# Designing a minibinder for a Campylobacter concisus winged-helix protein

The target is a winged helix-turn-helix domain-containing protein from Campylobacter concisus.

Target sequence: MLPSYKDMMLPILEFVAQKKEANRAEISKFIIEYFKLKDEDILQKIKSGTFTYISRTSWALSYLATTAQVKSKPEKVPLQKVGRSLFAITNFGKELVSSKDKKSKFLTWYDEIYKQEIRQEKKEATENTPDDNIDEALCKIKEELKSEILFSILEKEPRFFNTL

Starting binder sequence: SADEDDEIIIGMFRGAVERLEKLVGVPGITADEYKELLSLLDKAVAFAVFNVDDPDNKKYKKTLKRAKRLAKRIKRKIKKAQ

Modelled complex:
Amino acid sequence: MLPSYKDMMLPILEFVAQKKEANRAEISKFIIEYFKLKDEDILQKIKSGTFTYISRTSWALSYLATTAQVKSKPEKVPLQKVGRSLFAITNFGKELVSSKDKKSKFLTWYDEIYKQEIRQEKKEATENTPDDNIDEALCKIKEELKSEILFSILEKEPRFFNTL
Amino acid sequence: SADEDDEIIIGMFRGAVERLEKLVGVPGITADEYKELLSLLDKAVAFAVFNVDDPDNKKYKKTLKRAKRLAKRIKRKIKKAQ
Repeated sequence: MLPSYKDMMLPILEFVAQKKEANRAEISKFIIEYFKLKDEDILQKIKSGTFTYISRTSWALSYLATTAQVKSKPEKVPLQKVGRSLFAITNFGKELVSSKDKKSKFLTWYDEIYKQEIRQEKKEATENTPDDNIDEALCKIKEELKSEILFSILEKEPRFFNTL
Repeated sequence: SADEDDEIIIGMFRGAVERLEKLVGVPGITADEYKELLSLLDKAVAFAVFNVDDPDNKKYKKTLKRAKRLAKRIKRKIKKAQ
């Protein structure tokens, strides 16, 4: 099962800290190895055709370094974009990943930065990217449309023929 | 490379806009549902704006223009559905 973008964030910080700098492709490859993604996970695509794990990795990087929310508190930005497609850990990020309680500190930081976004969503949806949420909405509409079409066919089917 | 990354980011952005356009076209969507679609569109735009390295890329500019039109369309739908 594919990890959420939130599950990726702390491992990404740890990886970049070890490498000093890493590009997006290196981080995506690390995610495959760290989470031991199977072929079915790697080949899963969002509806637009982008591989889901690449999409979620890109969102995780955005939430760590690039979004307006994380940049509004520059002293608490854990990852910085230092070039085209190139990311480096900050001093704050180094302190976080070197801490004995790094997972707890990460979750506290995440809640501090993204608290108002989380409180508006249901638990299951809080770890979805916007791309994931769009795909869920598309699936819901397609299922409703399929059910409506099937119901229309069944209503018009003569009772002497087979059931579907 | 950075050019390959922009192609990925722009592709994700374009795909998000296209899927949102399909959703907006479905009849029976409520005002609250339109507000959710607008929020998702705003997040997709913010993602693309912060991540694209070459803001003069033609595909990126076209997608931004398309997203702006879609935002206006969704806002009109919200107003009508209230």

All structures and binding effects here are computed predictions, not experimental measurements.

## Helix 2 and the loop beyond it

Would a binder with proline in place of Ala46 and histidine in place of Asn51 be preferred over the starting design? Yes, it is predicted to bind better, and it becomes the current lead. Position 46 makes no lasting target contact with either residue. His51 keeps the asparagine's hydrogen bonds to the target's Arg24 and Lys81, adds one to the Ser58 backbone, and packs against Arg24, Ser58 and Leu61. The binder's Phe50 gains contact with the target's Lys81 and Phe87, while its Met12 and Phe47 each give up a serine contact. Histidine looks the likelier contributor, but this pair cannot settle that.

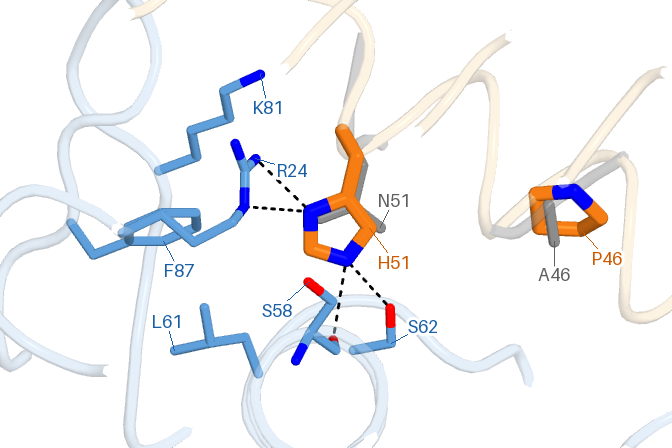
Histidine in place of Asn51 and proline in place of Ala46, with old side chains gray, new ones orange, and target residues including Arg24, Ser58 and Leu61 blue. The close-ups each come from a single predicted structure, whose polar contacts are dashed; the description keeps to bonds found in a majority of the models.

Does glutamine in place of the binder's Lys43 increase binding, decrease it or leave it unchanged? Predicted binding increases, and the mutant becomes the current lead. Lysine only grazes the target's Trp59, whereas glutamine rests against Pro130. A neutral side chain may suit these largely nonpolar neighbours, though the binder also shifts its pose, so the gain need not be local.

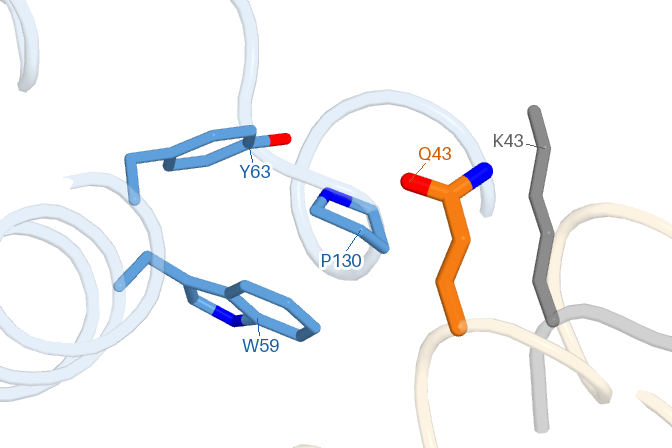
Glutamine in place of Lys43, with the target's Trp59, Tyr63 and Pro130.

Is it true that tyrosine in place of the binder's Phe50, with asparagine in place of Asp53, would leave binding unaffected? No, predicted binding drops sharply, and the mutant has no reliable pose. In the current lead, Phe50 nestles among the target's Leu61, Ser62, Ala65, Thr66, Lys81 and Phe87, while Asp53 forms a salt bridge with Lys81. An added hydroxyl might crowd that pocket, and an amide cannot supply the charge. Either mutation could be responsible.

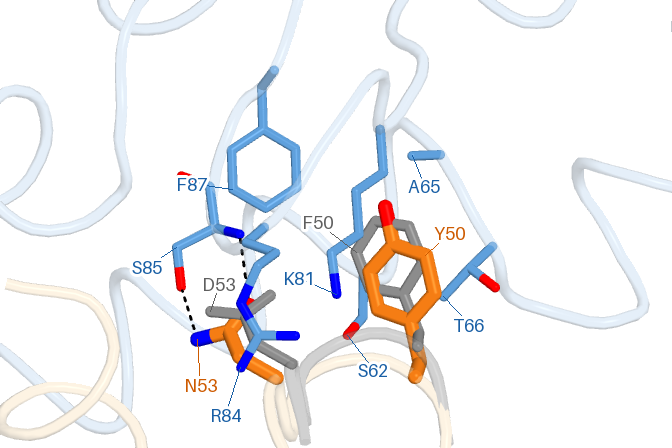
Tyrosine in place of Phe50 and asparagine in place of Asp53, near the target's Ala65, Lys81, Arg84 and Phe87.

Does asparagine in place of the binder's His51 favour or disfavour binding? It disfavours binding in the model, so histidine stays. Asparagine still hydrogen bonds to the target's Arg24, but loses the bonds to Ser58, Ser62 and Lys81 and the packing on Ser58 and Leu61. This reversal isolates position 51 and suggests that the imidazole ring helps by filling space while offering polar atoms.

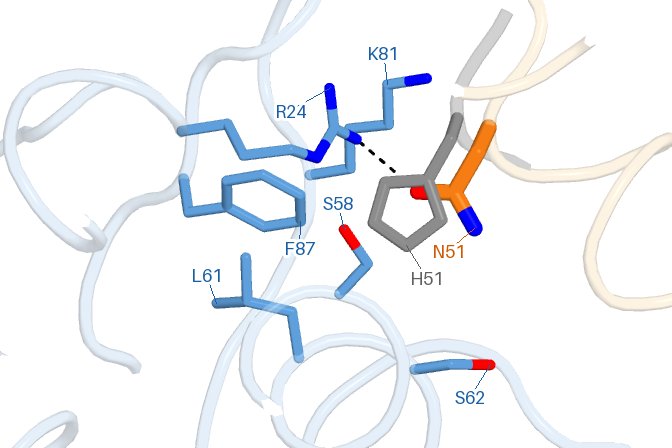
Asparagine in place of His51, with the target's Arg24, Ser58, Leu61 and Ser62.

Is a binder with methionine in place of Phe50 tighter or looser than the current lead? It is predicted to be much looser, with no dependable placement on the target. Methionine is hydrophobic too, but it is flexible and lacks a flat face. The pocket lined by the target's Leu61, Ala65 and Phe87 probably depends on the shape of the phenyl ring.

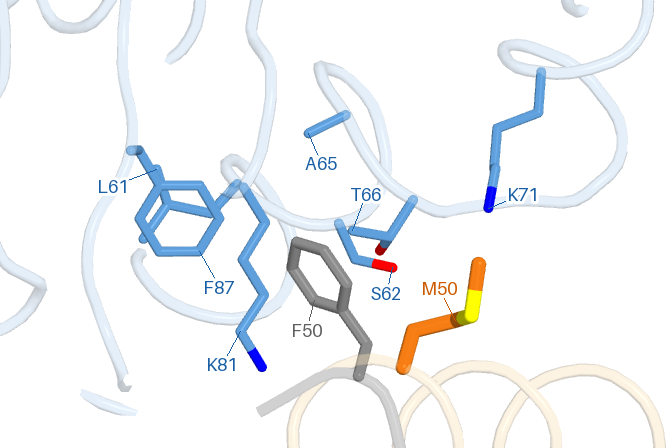
Methionine in place of Phe50, among the target's Leu61, Ala65, Lys81 and Phe87.

## Helix 1

What does isoleucine in place of the binder's Ala16 do to affinity? It raises predicted affinity greatly, making this mutant the current lead. Alanine scarcely reaches the target's Asp131 and Ile134, while isoleucine packs against both. The larger, branched side chain probably fills a gap and buries nonpolar surface. Elsewhere, the binder's Gln43 picks up a hydrogen bond to the target's Tyr63.

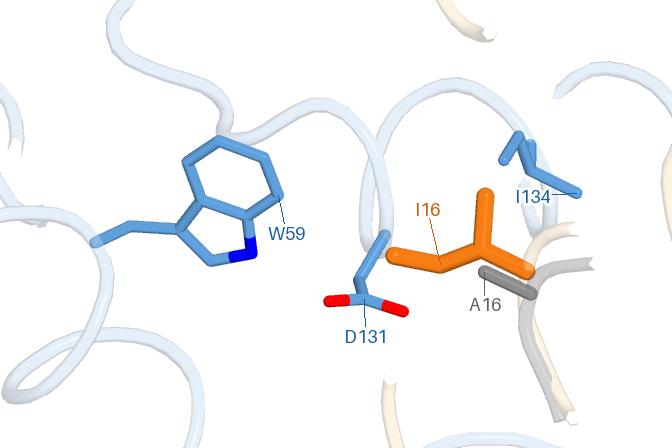
Isoleucine in place of Ala16, with the target's Trp59, Asp131 and Ile134.

Would arginine in place of the binder's Asp5 be preferred for engaging the target? No, the current lead is predicted to bind far better. Aspartate forms a salt bridge with the target's Arg24 and a hydrogen bond with Ser85. Arginine retains hydrogen bonding to Ser85 and makes a backbone hydrogen bond with Arg24, but it loses the salt bridge and brings positive charge close to Arg84. Trading attraction for repulsion is the likely cost.

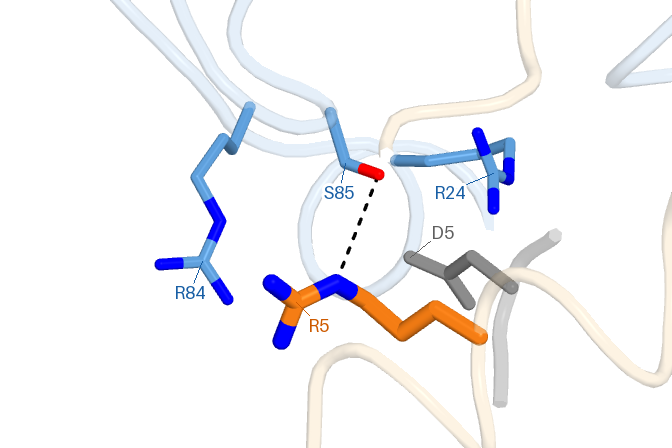
Arginine in place of Asp5, with the target's Arg24, Arg84 and Ser85.

## The edges of the interface

Is binding increased, decreased or unchanged by valine in place of the binder's Glu36? It is essentially unchanged in the prediction, and the mutation is not kept. Glutamate has no persistent target partner. Valine touches the target's Leu154, while the binder's Leu40 loses contact with Asn133. These small changes may offset each other, or may simply matter little.

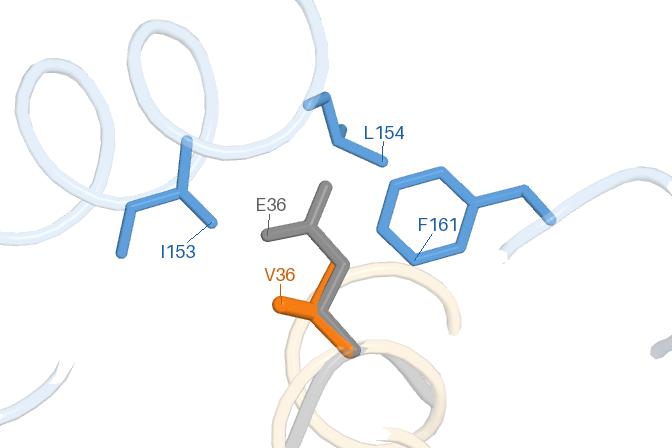
Valine in place of Glu36, with the target's Ile153, Leu154 and Phe161.

Is it true that lysine in place of the binder's Asp53 would make no difference? No, predicted binding falls steeply. Lysine still lies against the target's Arg84 and Ser85, but the salt bridge to Lys81 and the hydrogen bond to the Ser85 backbone disappear. The binder's His51 also loses its backbone bond to Lys81. This basic patch appears to want an acid, which fits the earlier mutant carrying asparagine here.

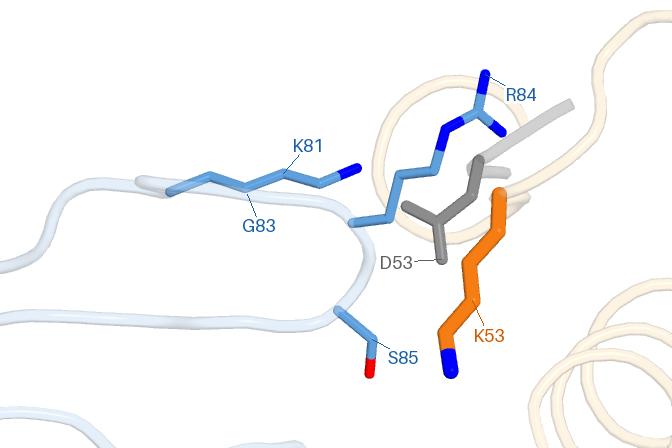
Lysine in place of Asp53, with the target's Lys81, Arg84 and Ser85.

## The helical face and its supporting positions

Does arginine in place of the binder's Met12 favour or disfavour binding? It is predicted to disfavour binding strongly, and no trustworthy pose emerges. Methionine packs against the target's Thr50 and Ser55, both small and uncharged. A bulkier, charged side chain may be hard to accommodate there, although the exact cause is uncertain without a pose.

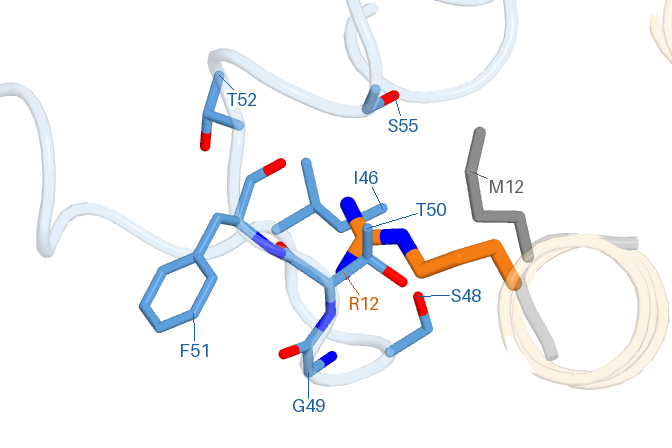
Arginine in place of Met12, overlaid on the earlier pose beside the target's Ser48, Thr50 and Ser55.

Is a binder with valine in place of Glu36 and histidine in place of Tyr60 tighter or looser than the current lead? It is much looser, by prediction. Neither position holds a lasting target contact before or after, so the contacts do not explain the loss. Since valine alone made little difference, suspicion falls on the mutation at Tyr60 or on the combination. That tyrosine lies in the binder's third helix and might support its fold.

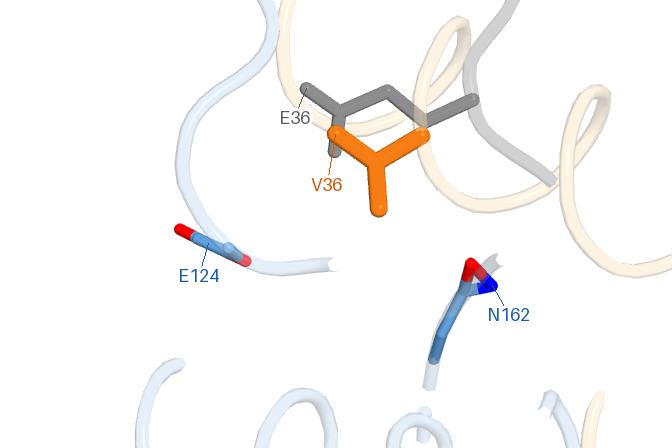
Valine in place of Glu36, with the target's Glu124 and Asn162.

What do alanine in place of the binder's Val26 and serine in place of Ala44 do to affinity? Together they raise predicted affinity, and both are carried into the current lead. Loop residue 26 packs against the target's Ile141 before and after, and residue 44 only brushes Trp59 in either form. The contacts offer no explanation, and neither mutation can be credited separately.

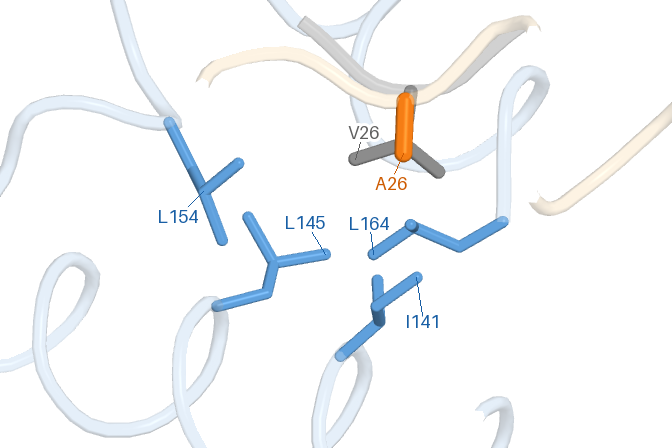
Alanine in place of Val26, with the target's Ile141, Leu145 and Leu154.

Would a binder with arginine in place of Gly15 and asparagine in place of His51 be preferred? No, the current lead is expected to bind far better, and the mutant cannot be placed with confidence. Gly15 lies just within reach of the target's Ser48, where a long side chain might not fit. Asparagine at position 51 has already weakened predicted binding alone. The larger loss here hints that arginine adds harm, but it is not tested separately.

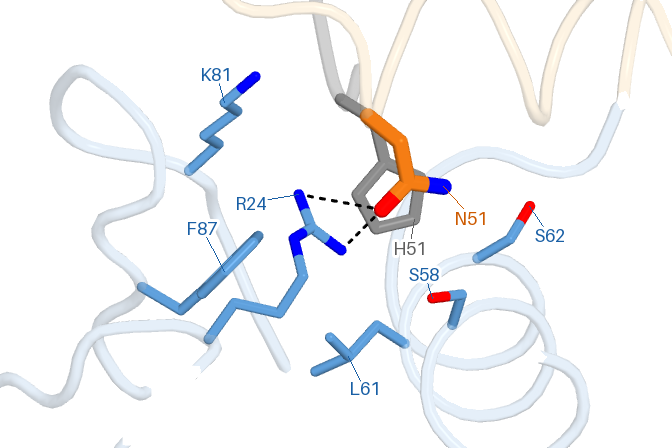
Asparagine in place of His51, with the target's Arg24, Ser58, Leu61 and Lys81.

With glutamate in place of the binder's Leu40 and leucine in place of His51, is binding increased, decreased or unchanged? Computed binding is greatly decreased. Glutamate keeps leucine's contacts with the target's Pro130, Asn133 and Ile134 and adds a hydrogen bond to Asn133, but it sets a charge against nonpolar residues. Leu51 packs on the target's Ser58 and Phe87 and keeps the backbone bond to Lys81, yet cannot make histidine's hydrogen bonds to Arg24 and Ser58. The binder's Phe50 also loses contact with the target's Leu61. Either mutation, or both, could account for the drop.

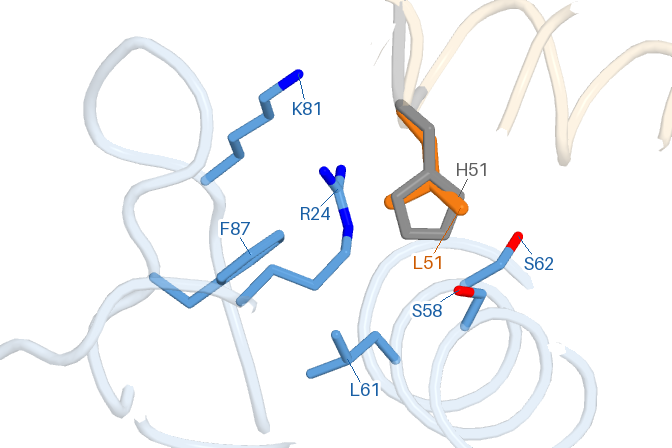
Leucine in place of His51, with the target's Arg24, Ser58, Lys81 and Phe87.

Is it true that tyrosine in place of the binder's Met12, with leucine in place of Arg19, would leave binding unaffected? No, predicted binding is far weaker. Tyr12 reaches more of the target than methionine does, hydrogen bonding to Ser55, Trp59 and Asp131. Leu19, however, gives up arginine's salt bridges to the target's Asp131 and Asp135 and its packing on Leu138. The binder's Ile16 and Ala26 lose their packing too. Tyrosine's bulk and the missing charge are both plausible causes, and the new hydrogen bonds evidently do not compensate.

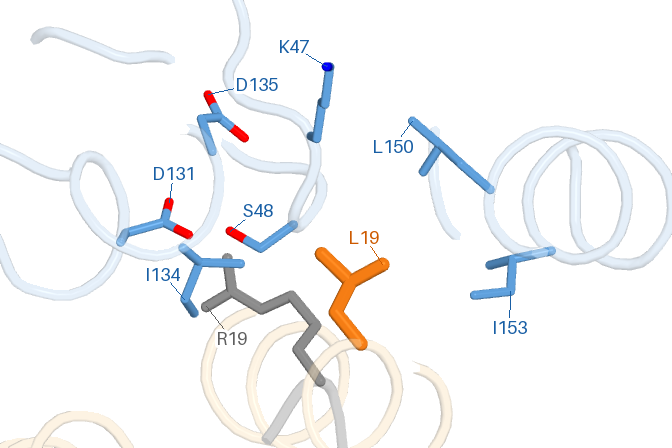
Leucine in place of Arg19, with the target's Asp131, Ile134 and Asp135.

## What the target wants from a binder

The best design overall carries Ile16, Ala26, Gln43, Ser44, Pro46 and His51. It is predicted to bind far better than the starting design, with a confidently modelled interface.

Final binder sequence: SADEDDEIIIGMFRGIVERLEKLVGAPGITADEYKELLSLLDQSVPFAVFHVDDPDNKKYKKTLKRAKRLAKRIKRKIKKAQ

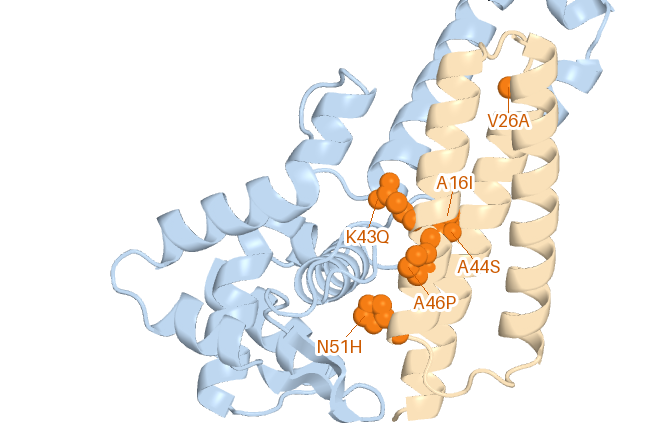
The final complex, with the target pale blue, the binder pale orange and the side chains that differ from the start as orange spheres.

The predictions favour acidic binder residues at positions 5 and 53, facing the target's Arg24 and Lys81. Between them, they favour phenylalanine at 50 for the pocket by Leu61 and Phe87, and histidine at 51 for packing and hydrogen bonding around Arg24 and Ser58.

Around the target's Pro130 and Ile134, they favour isoleucine at binder position 16 and glutamine at 43. The binder's Met12, Arg19 and Leu40 also carry the interface and are best retained, although the evidence for the last two comes from paired mutations. Ala26, Ser44 and Pro46 are likewise supported only in combinations.

The predictions argue against positive charge at binder positions 5, 12 and 53, and against replacing the rings at 50 and 51. They also counsel caution at Gly15 and Tyr60, and show that an extra contact does not always raise predicted affinity.